Tuning a nanobody against a DUF3291 protein

The starting design is a nanobody that lays its CDR3 loop along a strand of the target, a DUF3291 domain-containing protein from Bacteroidota, while CDR1 and CDR2 meet a nearby helix. Nothing here has been tested at the bench; all structures and effects on binding are computed.

Target: MIISTTELRVKDLLQLPLFFRLSKASVEQARRAPGNLQVSVRGTLLSGMTLTAWKDEASMMAYRNSGAHAEAMRNLKKVTRRYRTIWYEADGIPNWKEARQKLLQKPFREF

Starting nanobody: QVQLVESGGGLVQPGGSLRLSCAASGFISRIDYMGWYRQAPGKQRELVARFFDDGGTIYADSVKGRFTISGDNAKNTVYLQMNSLKPEDTAVYYCNANVLLPGSRFSTDNYWGQGTQVTVSS

A model of the two together, with the target as the first chain:
Amino acid sequence: MIISTTELRVKDLLQLPLFFRLSKASVEQARRAPGNLQVSVRGTLLSGMTLTAWKDEASMMAYRNSGAHAEAMRNLKKVTRRYRTIWYEADGIPNWKEARQKLLQKPFREF
Amino acid sequence: QVQLVESGGGLVQPGGSLRLSCAASGFISRIDYMGWYRQAPGKQRELVARFFDDGGTIYADSVKGRFTISGDNAKNTVYLQMNSLKPEDTAVYYCNANVLLPGSRFSTDNYWGQGTQVTVSS
């Protein structure tokens, strides 16, 4: 299976409504996406983390490149101060501690 | 904590039917979705069906037309009606719930049942 973990921080308080709308729509898309095995979310007012599990890379990429997630990516600079993401092959779904440890290997992209 | 209790597994002949039930209990603020997964020996766990809080459903291609997921949101319970069972449906069936964390607007966590065995034998 493929595990994807993403961390984002909102640009500023002015962008919160759009940030939440795009994030909620992306999560709802993931919940219904072909090949999705799990969707987990952690967050505060200004930041969020997602943990998604996918049967294969093709399923994950089809989700990323379409619908609400593709719209969120087009707006990333506008609503996001920084983000980082990792995806990797795994035999099981990690807990949040394990997922965060993997994610720490990736630098933030700043806007 | 949230606990999931499955029931309704068993042994059945090919072409037969079973109905699985899963009830969530404990401190539950809101369930975002409930679903059924299965794992056969030596195989990867796979999604069978999901039931969403708005009444929507999704199914794996291998079970479409044969299995029906339904839910009772008032009882935090999901059901899987399995018809036209095949030997390939033999697996441990796990209930899963994605539950909104207490005091959060959007943070969720996943809970799993212990599993119930379904065996379809000729």

Numbering runs sequentially along each chain rather than following an antibody scheme. The target's strand spans Leu37 to Thr44, and its helix presents Phe20, Arg31 and Arg32. Mutations are always in the binder, and each round builds on the current lead.

Round one tries Arg50Trp + Asn98Tyr + Leu101Tyr + Asn110Trp. Arg50, in CDR2, hydrogen-bonds to target Asn36 and the backbone of Arg31 and Leu37. In CDR3, Asn98 and Asn110 bond to the strand, and Leu101 touches its Arg42. The variant is predicted to fall far short of the current lead. No reliable pose emerges, so the cause is uncertain, though these bulky rings may disrupt the polar contacts.

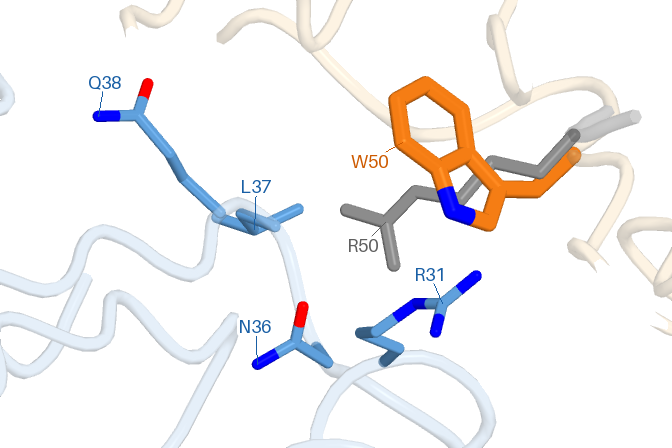
Arg50Trp laid onto the earlier pose beside target Arg31, Asn36, Leu37 and Gln38, with the old side chain gray, the new orange and the target blue. These views use one predicted model apiece and draw its polar contacts as dashes; some don't hold up in repeat predictions, and the text doesn't count them.

Round two changes that CDR2 arginine alone, with Arg50Ser. Predicted binding becomes much weaker, again without a dependable pose. Serine can donate a hydrogen bond but is probably too short to reach arginine's partners.

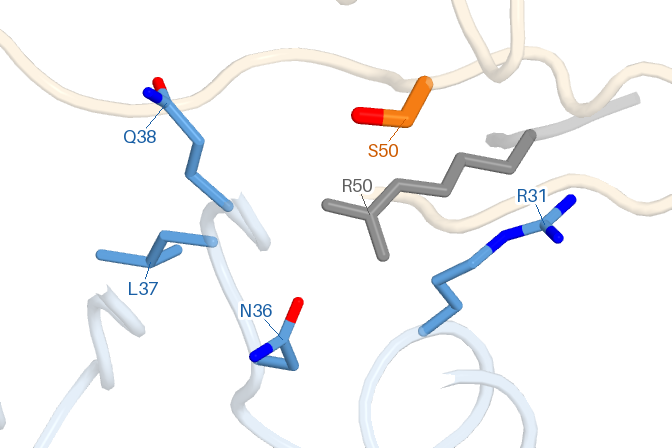
Arg50Ser beside target Arg31, Asn36, Leu37 and Gln38.

Round three combines Arg50Met + Phe52Leu + Leu101His + Asp109Ser. Phe52 rests against target Arg31 and Arg32, while Asp109 forms a salt bridge with target Arg42. Against the current lead, the set likely loses by a wide margin, and its placement is unclear. Methionine has length but cannot donate arginine's hydrogen bonds, which may contribute.

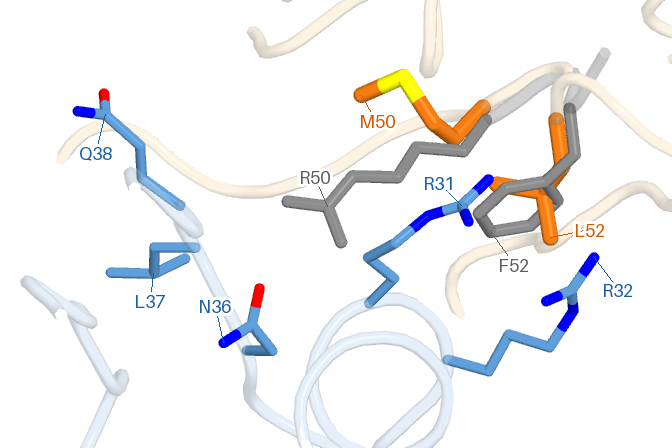
Arg50Met + Phe52Leu laid onto the earlier pose, with target Arg31, Arg32, Asn36, Leu37 and Gln38.

Round four brings Arg50Lys + Asn98Glu + Phe106Leu + Ser107Ala. In CDR3, Phe106 touches target Phe20, Gly43 and Thr44, and Ser107 bonds to the Gly43 backbone. The variant underperforms the lead in the prediction. Lys50 keeps bonds to target Arg31 and Asn36 but misses Leu37, and Glu98 trades a strand bond for a salt bridge with Arg31. Leu106 and Ala107 both lose contacts. Lysine looks like a partial substitute, though its effect is not isolated.

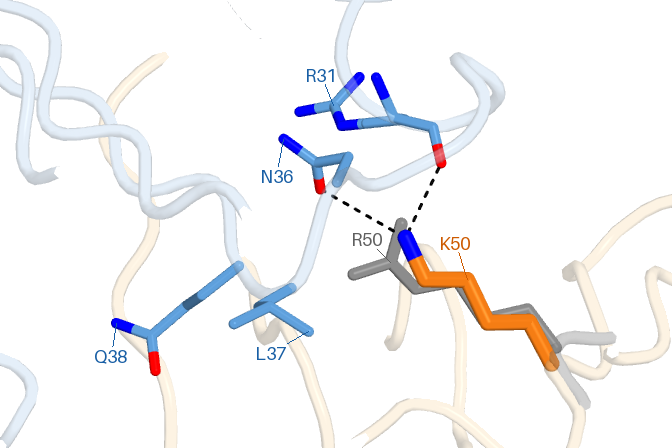
Arg50Lys with target Arg31, Asn36, Leu37 and Gln38.

Round five tries Asp32Phe in CDR1, where the aspartate touches target Arg31 and makes a backbone hydrogen bond with it. Predicted binding gets stronger, and Phe32 carries forward. The ring lies against target Arg31, which gains a bond to binder Asn98 and loses its salt bridge with binder Asp53. An aromatic face may suit arginine's flat, charged end.

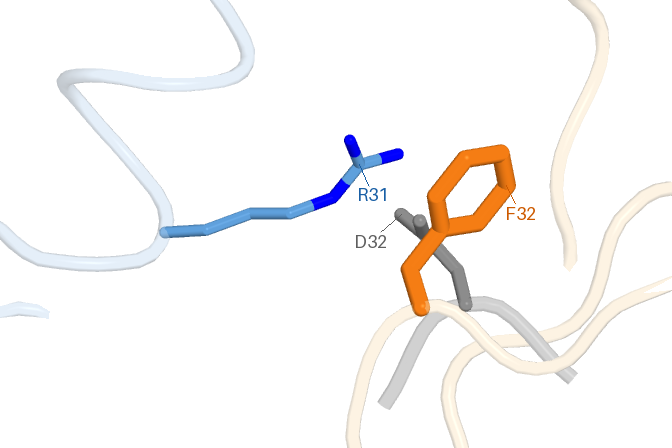
Asp32Phe beside target Arg31.

Round six tests Ser104Arg, at a CDR3 position with no lasting target contact. It likely beats the current lead on binding and is kept. Arg104 sits near the like-charged target Arg42, and Asp109 loses its salt bridge, so charge does not explain the gain. The loop may simply settle better: Phe106 now bonds backbone to backbone with target Gly43 and reaches Leu45.

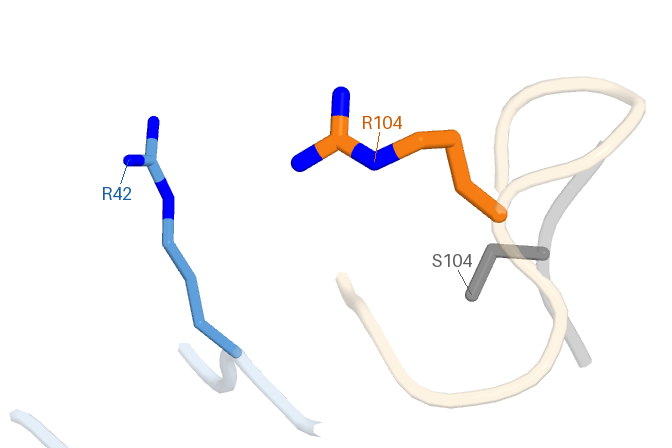
Ser104Arg near target Arg42.

Round seven makes Phe32Gln + Tyr33Gln + Phe106Tyr + Thr108Trp. The CDR1 rings both touch target Arg31, Phe106 sits by target Phe20, and Thr108 bonds to the strand's Val41. The modelled binder badly underperforms the lead. Both glutamines hydrogen-bond to Arg31, Tyr106 keeps the old contacts, and Trp108 holds Val41 only through its backbone. Lost aromatic packing or the bulk at 108 could be responsible.

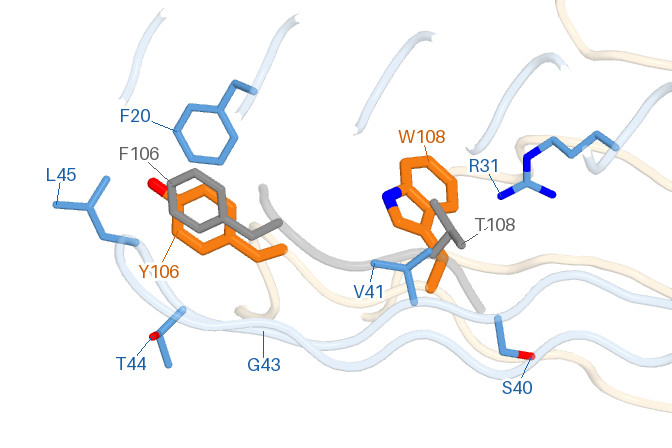
Phe106Tyr + Thr108Trp with target Phe20, Arg31, Ser40, Val41, Gly43, Thr44 and Leu45.

Round eight tries Arg50Trp + Phe52Gly + Ile58Met + Thr108Arg. Ile58, in CDR2, only grazes target Arg31, while the others hold the helix and strand. Binding is predicted to be far weaker, with no trustworthy pose. Losing Arg50 might suffice, but the four effects cannot be separated.

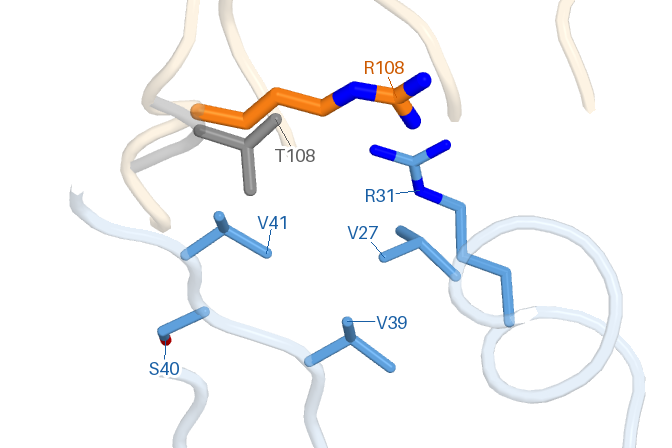
Thr108Arg laid onto the earlier pose, with target Val27, Arg31, Val39, Ser40 and Val41.

Round nine combines Ile58Leu + Leu101Gly + Arg105Pro + Ser107Asp. Ile58 skims the helix, Leu101 and Arg105 have no persistent contact in this lead, and Ser107 bonds to target Gly43. The set likely wins on binding, and all four carry forward. Leu58 meets target Arg32, Pro105 meets Phe20, and Asp107 lies against Val41 and Arg42, while Gly101 stays clear. Binder Thr108 gains a bond to target Arg31. Glycine and proline may reshape the loop, but no single mutation can claim the gain.

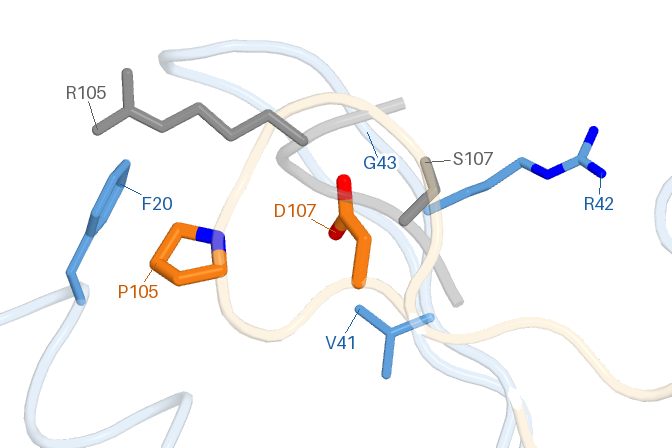
Ser107Asp + Arg105Pro with target Phe20, Val41, Arg42 and Gly43.

Round ten tests Asn110His. The asparagine touches target Gln38 and hydrogen-bonds to Ser40 and the Val39 backbone. The variant is predicted to trail the lead by a long way. His110 still touches the strand but makes neither bond, and Thr108 lets go of target Arg31. The small amide seems to fit a geometry the ring cannot match.

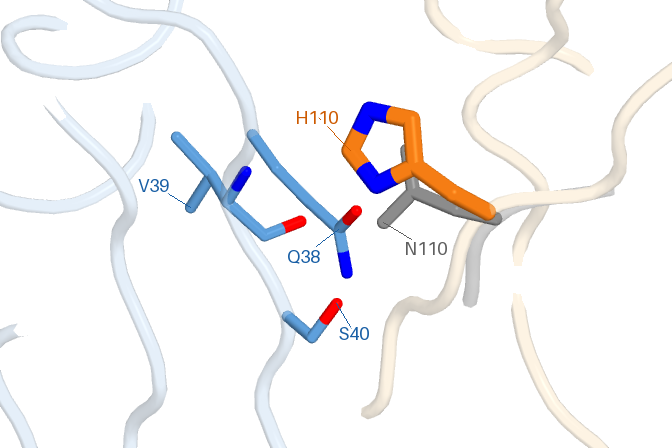
Asn110His with target Gln38, Val39 and Ser40.

Round eleven tries Thr108His. Thr108 now lies along target Val39 to Val41, bonding to Arg31 and the Val41 backbone. Predicted binding is about the same, so threonine stays. Histidine keeps both bonds, which may explain the tie despite reduced packing.

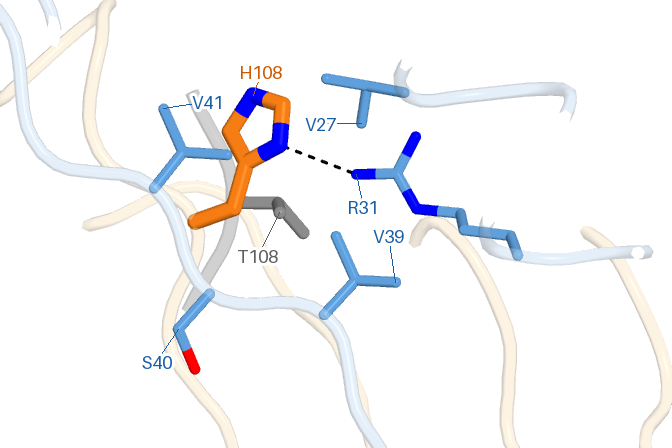
Thr108His with target Val27, Arg31, Val39, Ser40 and Val41.

Round twelve makes Phe32Tyr + Arg50Phe + Asp54Trp + Thr108Trp. Asp54, in CDR2, forms a salt bridge with target Arg32, and the other three all contact Arg31. Against the current lead, this likely loses heavily, and no credible pose appears. Replacing several polar anchors with rings is a plausible cause.

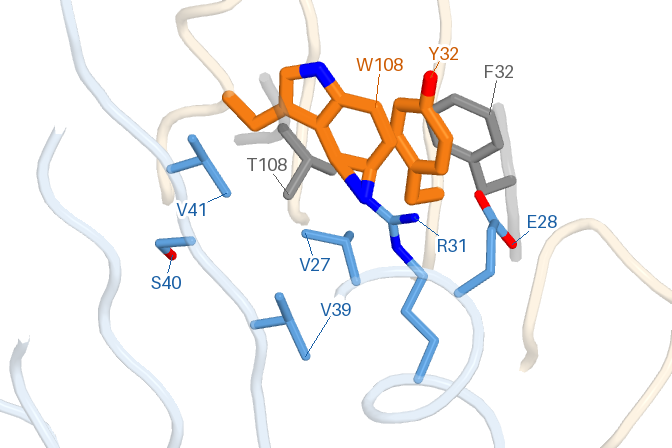
Thr108Trp + Phe32Tyr with target Val27, Glu28, Arg31, Val39, Ser40 and Val41.

Round thirteen tests Phe52Asp, replacing the ring against target Arg31 and Arg32. The computed result is far below the lead, with the pose unresolved. An acid might seem a natural partner for arginines, but this spot apparently needs a broad packing surface.

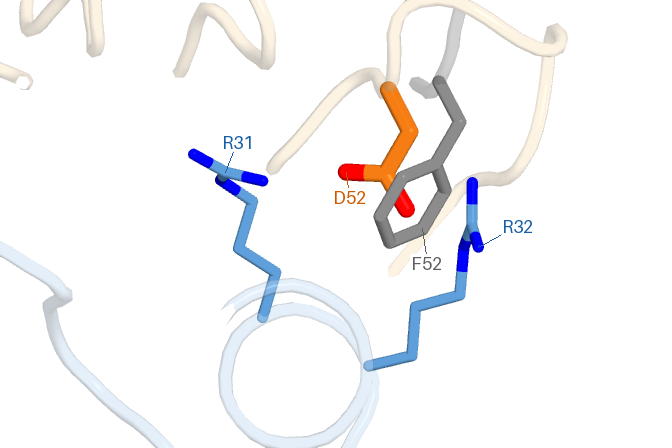
Phe52Asp beside target Arg31 and Arg32.

Round fourteen tries Phe52Ile + Gly56Ser + Leu58Ile + Phe106Tyr. The three CDR2 residues flank target Arg32, Gly56 only lightly, and Phe106 now nestles among target Phe20, Ser23, Lys24 and Val41. Predicted binding weakens. Ile52 loses Arg31, Tyr106 retains only Phe20, and Thr108 drops its Arg31 bond, while positions 56 and 58 change little. Reduced packing is a reasonable suspect.

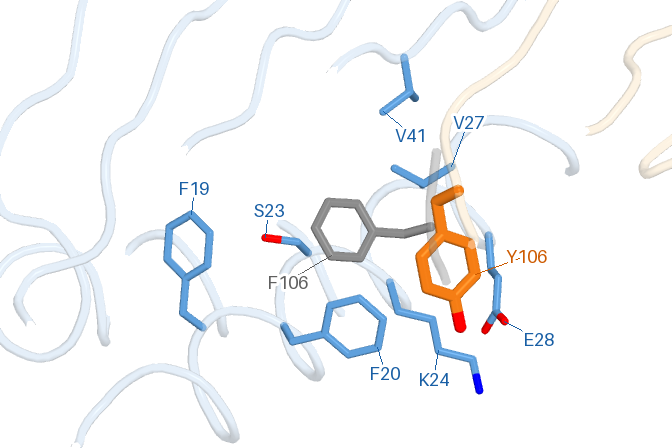
Phe106Tyr with target Phe19, Phe20, Ser23, Lys24, Val27, Glu28 and Val41.

Round fifteen makes Thr108Tyr, at the residue linking the target's strand to Arg31. It likely loses to the lead on binding. Tyrosine keeps the Val41 backbone bond and reaches target Val27, but unlike histidine it gives up the Arg31 bond, which probably matters more.

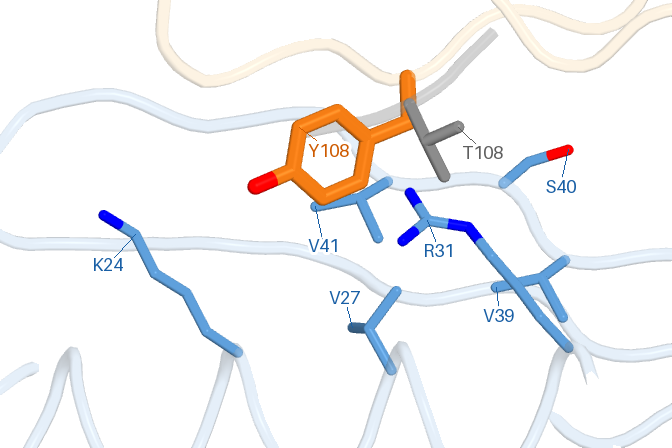
Thr108Tyr with target Lys24, Val27, Arg31, Val39, Ser40 and Val41.

Round sixteen combines Phe32Met + Asn98Tyr + Arg104Ile + Asp107Gln. Phe32 and Asn98 engage target Arg31, Asp107 lies on the strand, and Arg104 now bonds to the backbone of target Arg42 and Thr44. The variant is predicted to underperform severely. Met32 still touches Arg31, but Tyr98 swaps hydrogen bonds for packing, and Ile104 and Gln107 hardly reach the target. The lost polar contacts may add up.

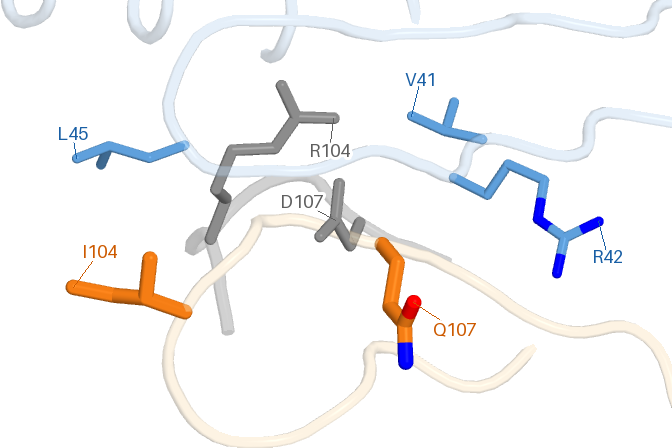
Arg104Ile + Asp107Gln with target Val41, Arg42 and Leu45, the old binder laid onto the new pose.

Round seventeen tests Arg50Tyr, where arginine now bonds to the backbone of target Arg31, Asn36 and Leu37. Binding is expected to be much weaker, and no convincing pose is found. A lone hydroxyl presumably cannot replace arginine's fan of donors.

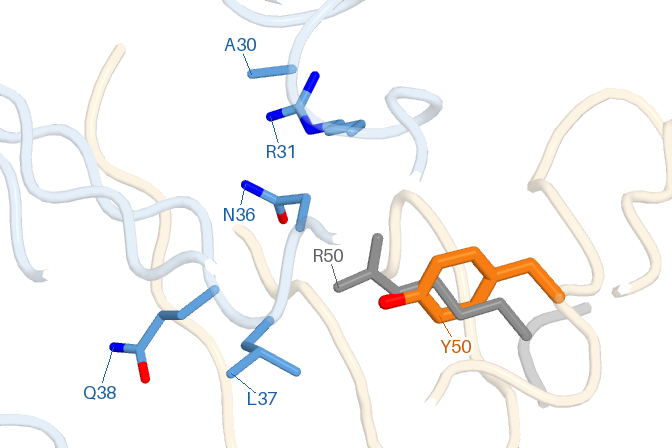
Arg50Tyr with target Ala30, Arg31, Asn36, Leu37 and Gln38.

Round eighteen tries Asp107Glu, lengthening the acid that rests on target Val41 and Arg42. Against the current lead, it likely loses on binding. Glu107 gains a bond to the target's Gly43 backbone but leaves Val41, and Thr108 loses its Arg31 bond. With charge unchanged, the extra length probably shifts the loop.

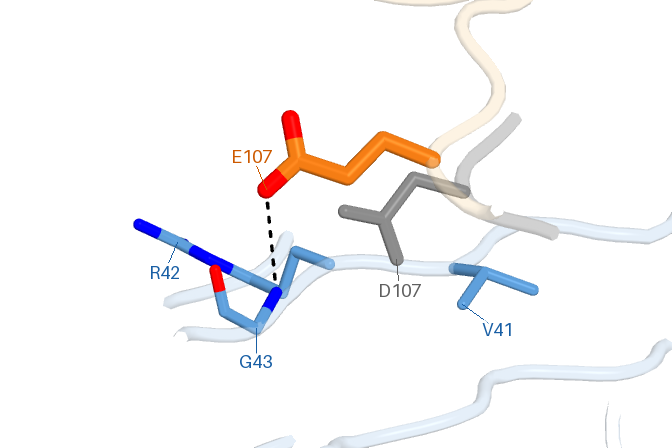
Asp107Glu with target Val41, Arg42 and Gly43.

The best design comes from round nine and carries Asp32Phe + Ile58Leu + Leu101Gly + Ser104Arg + Arg105Pro + Ser107Asp. It is predicted to bind far better than the start, with a confidently modelled interface.

Final nanobody: QVQLVESGGGLVQPGGSLRLSCAASGFISRIFYMGWYRQAPGKQRELVARFFDDGGTLYADSVKGRFTISGDNAKNTVYLQMNSLKPEDTAVYYCNANVLGPGRPFDTDNYWGQGTQVTVSS

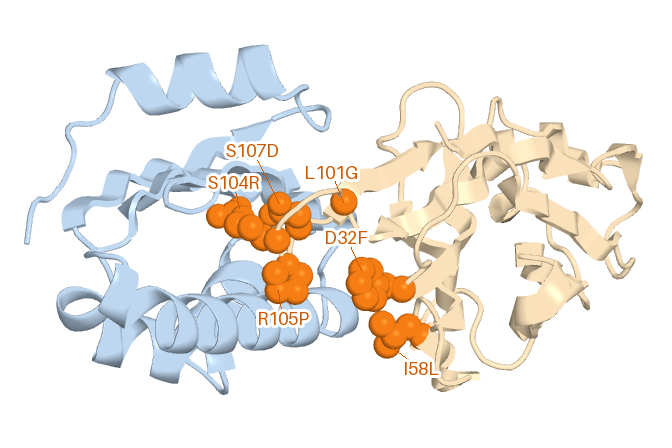
The whole final complex, with the target pale blue, the binder pale orange and side chains that differ from the start as orange spheres.

Around the target's helical arginines, the predictions favor aromatic packing from binder Phe32 and Phe52, supported by Tyr33, Leu58 and the Asp54 salt bridge. They also favor Arg50, whose long reach and hydrogen-bond donors suit the exposed target backbone. Every variant that replaces it fares worse.

Along the strand, the predictions favor compact polar side chains: Asn98, Asn110, Asp107, and threonine or histidine at 108 to reach target Arg31. At the loop's tip, Arg104 bonds to the target backbone while Pro105 and Phe106 cover target Phe20, although support for several of these positions comes only from combined mutations. The changes to avoid are an acid at 52, a longer acid at 107, large aromatics at 108, and anything that sacrifices the hydrogen bonds at 50 or 110.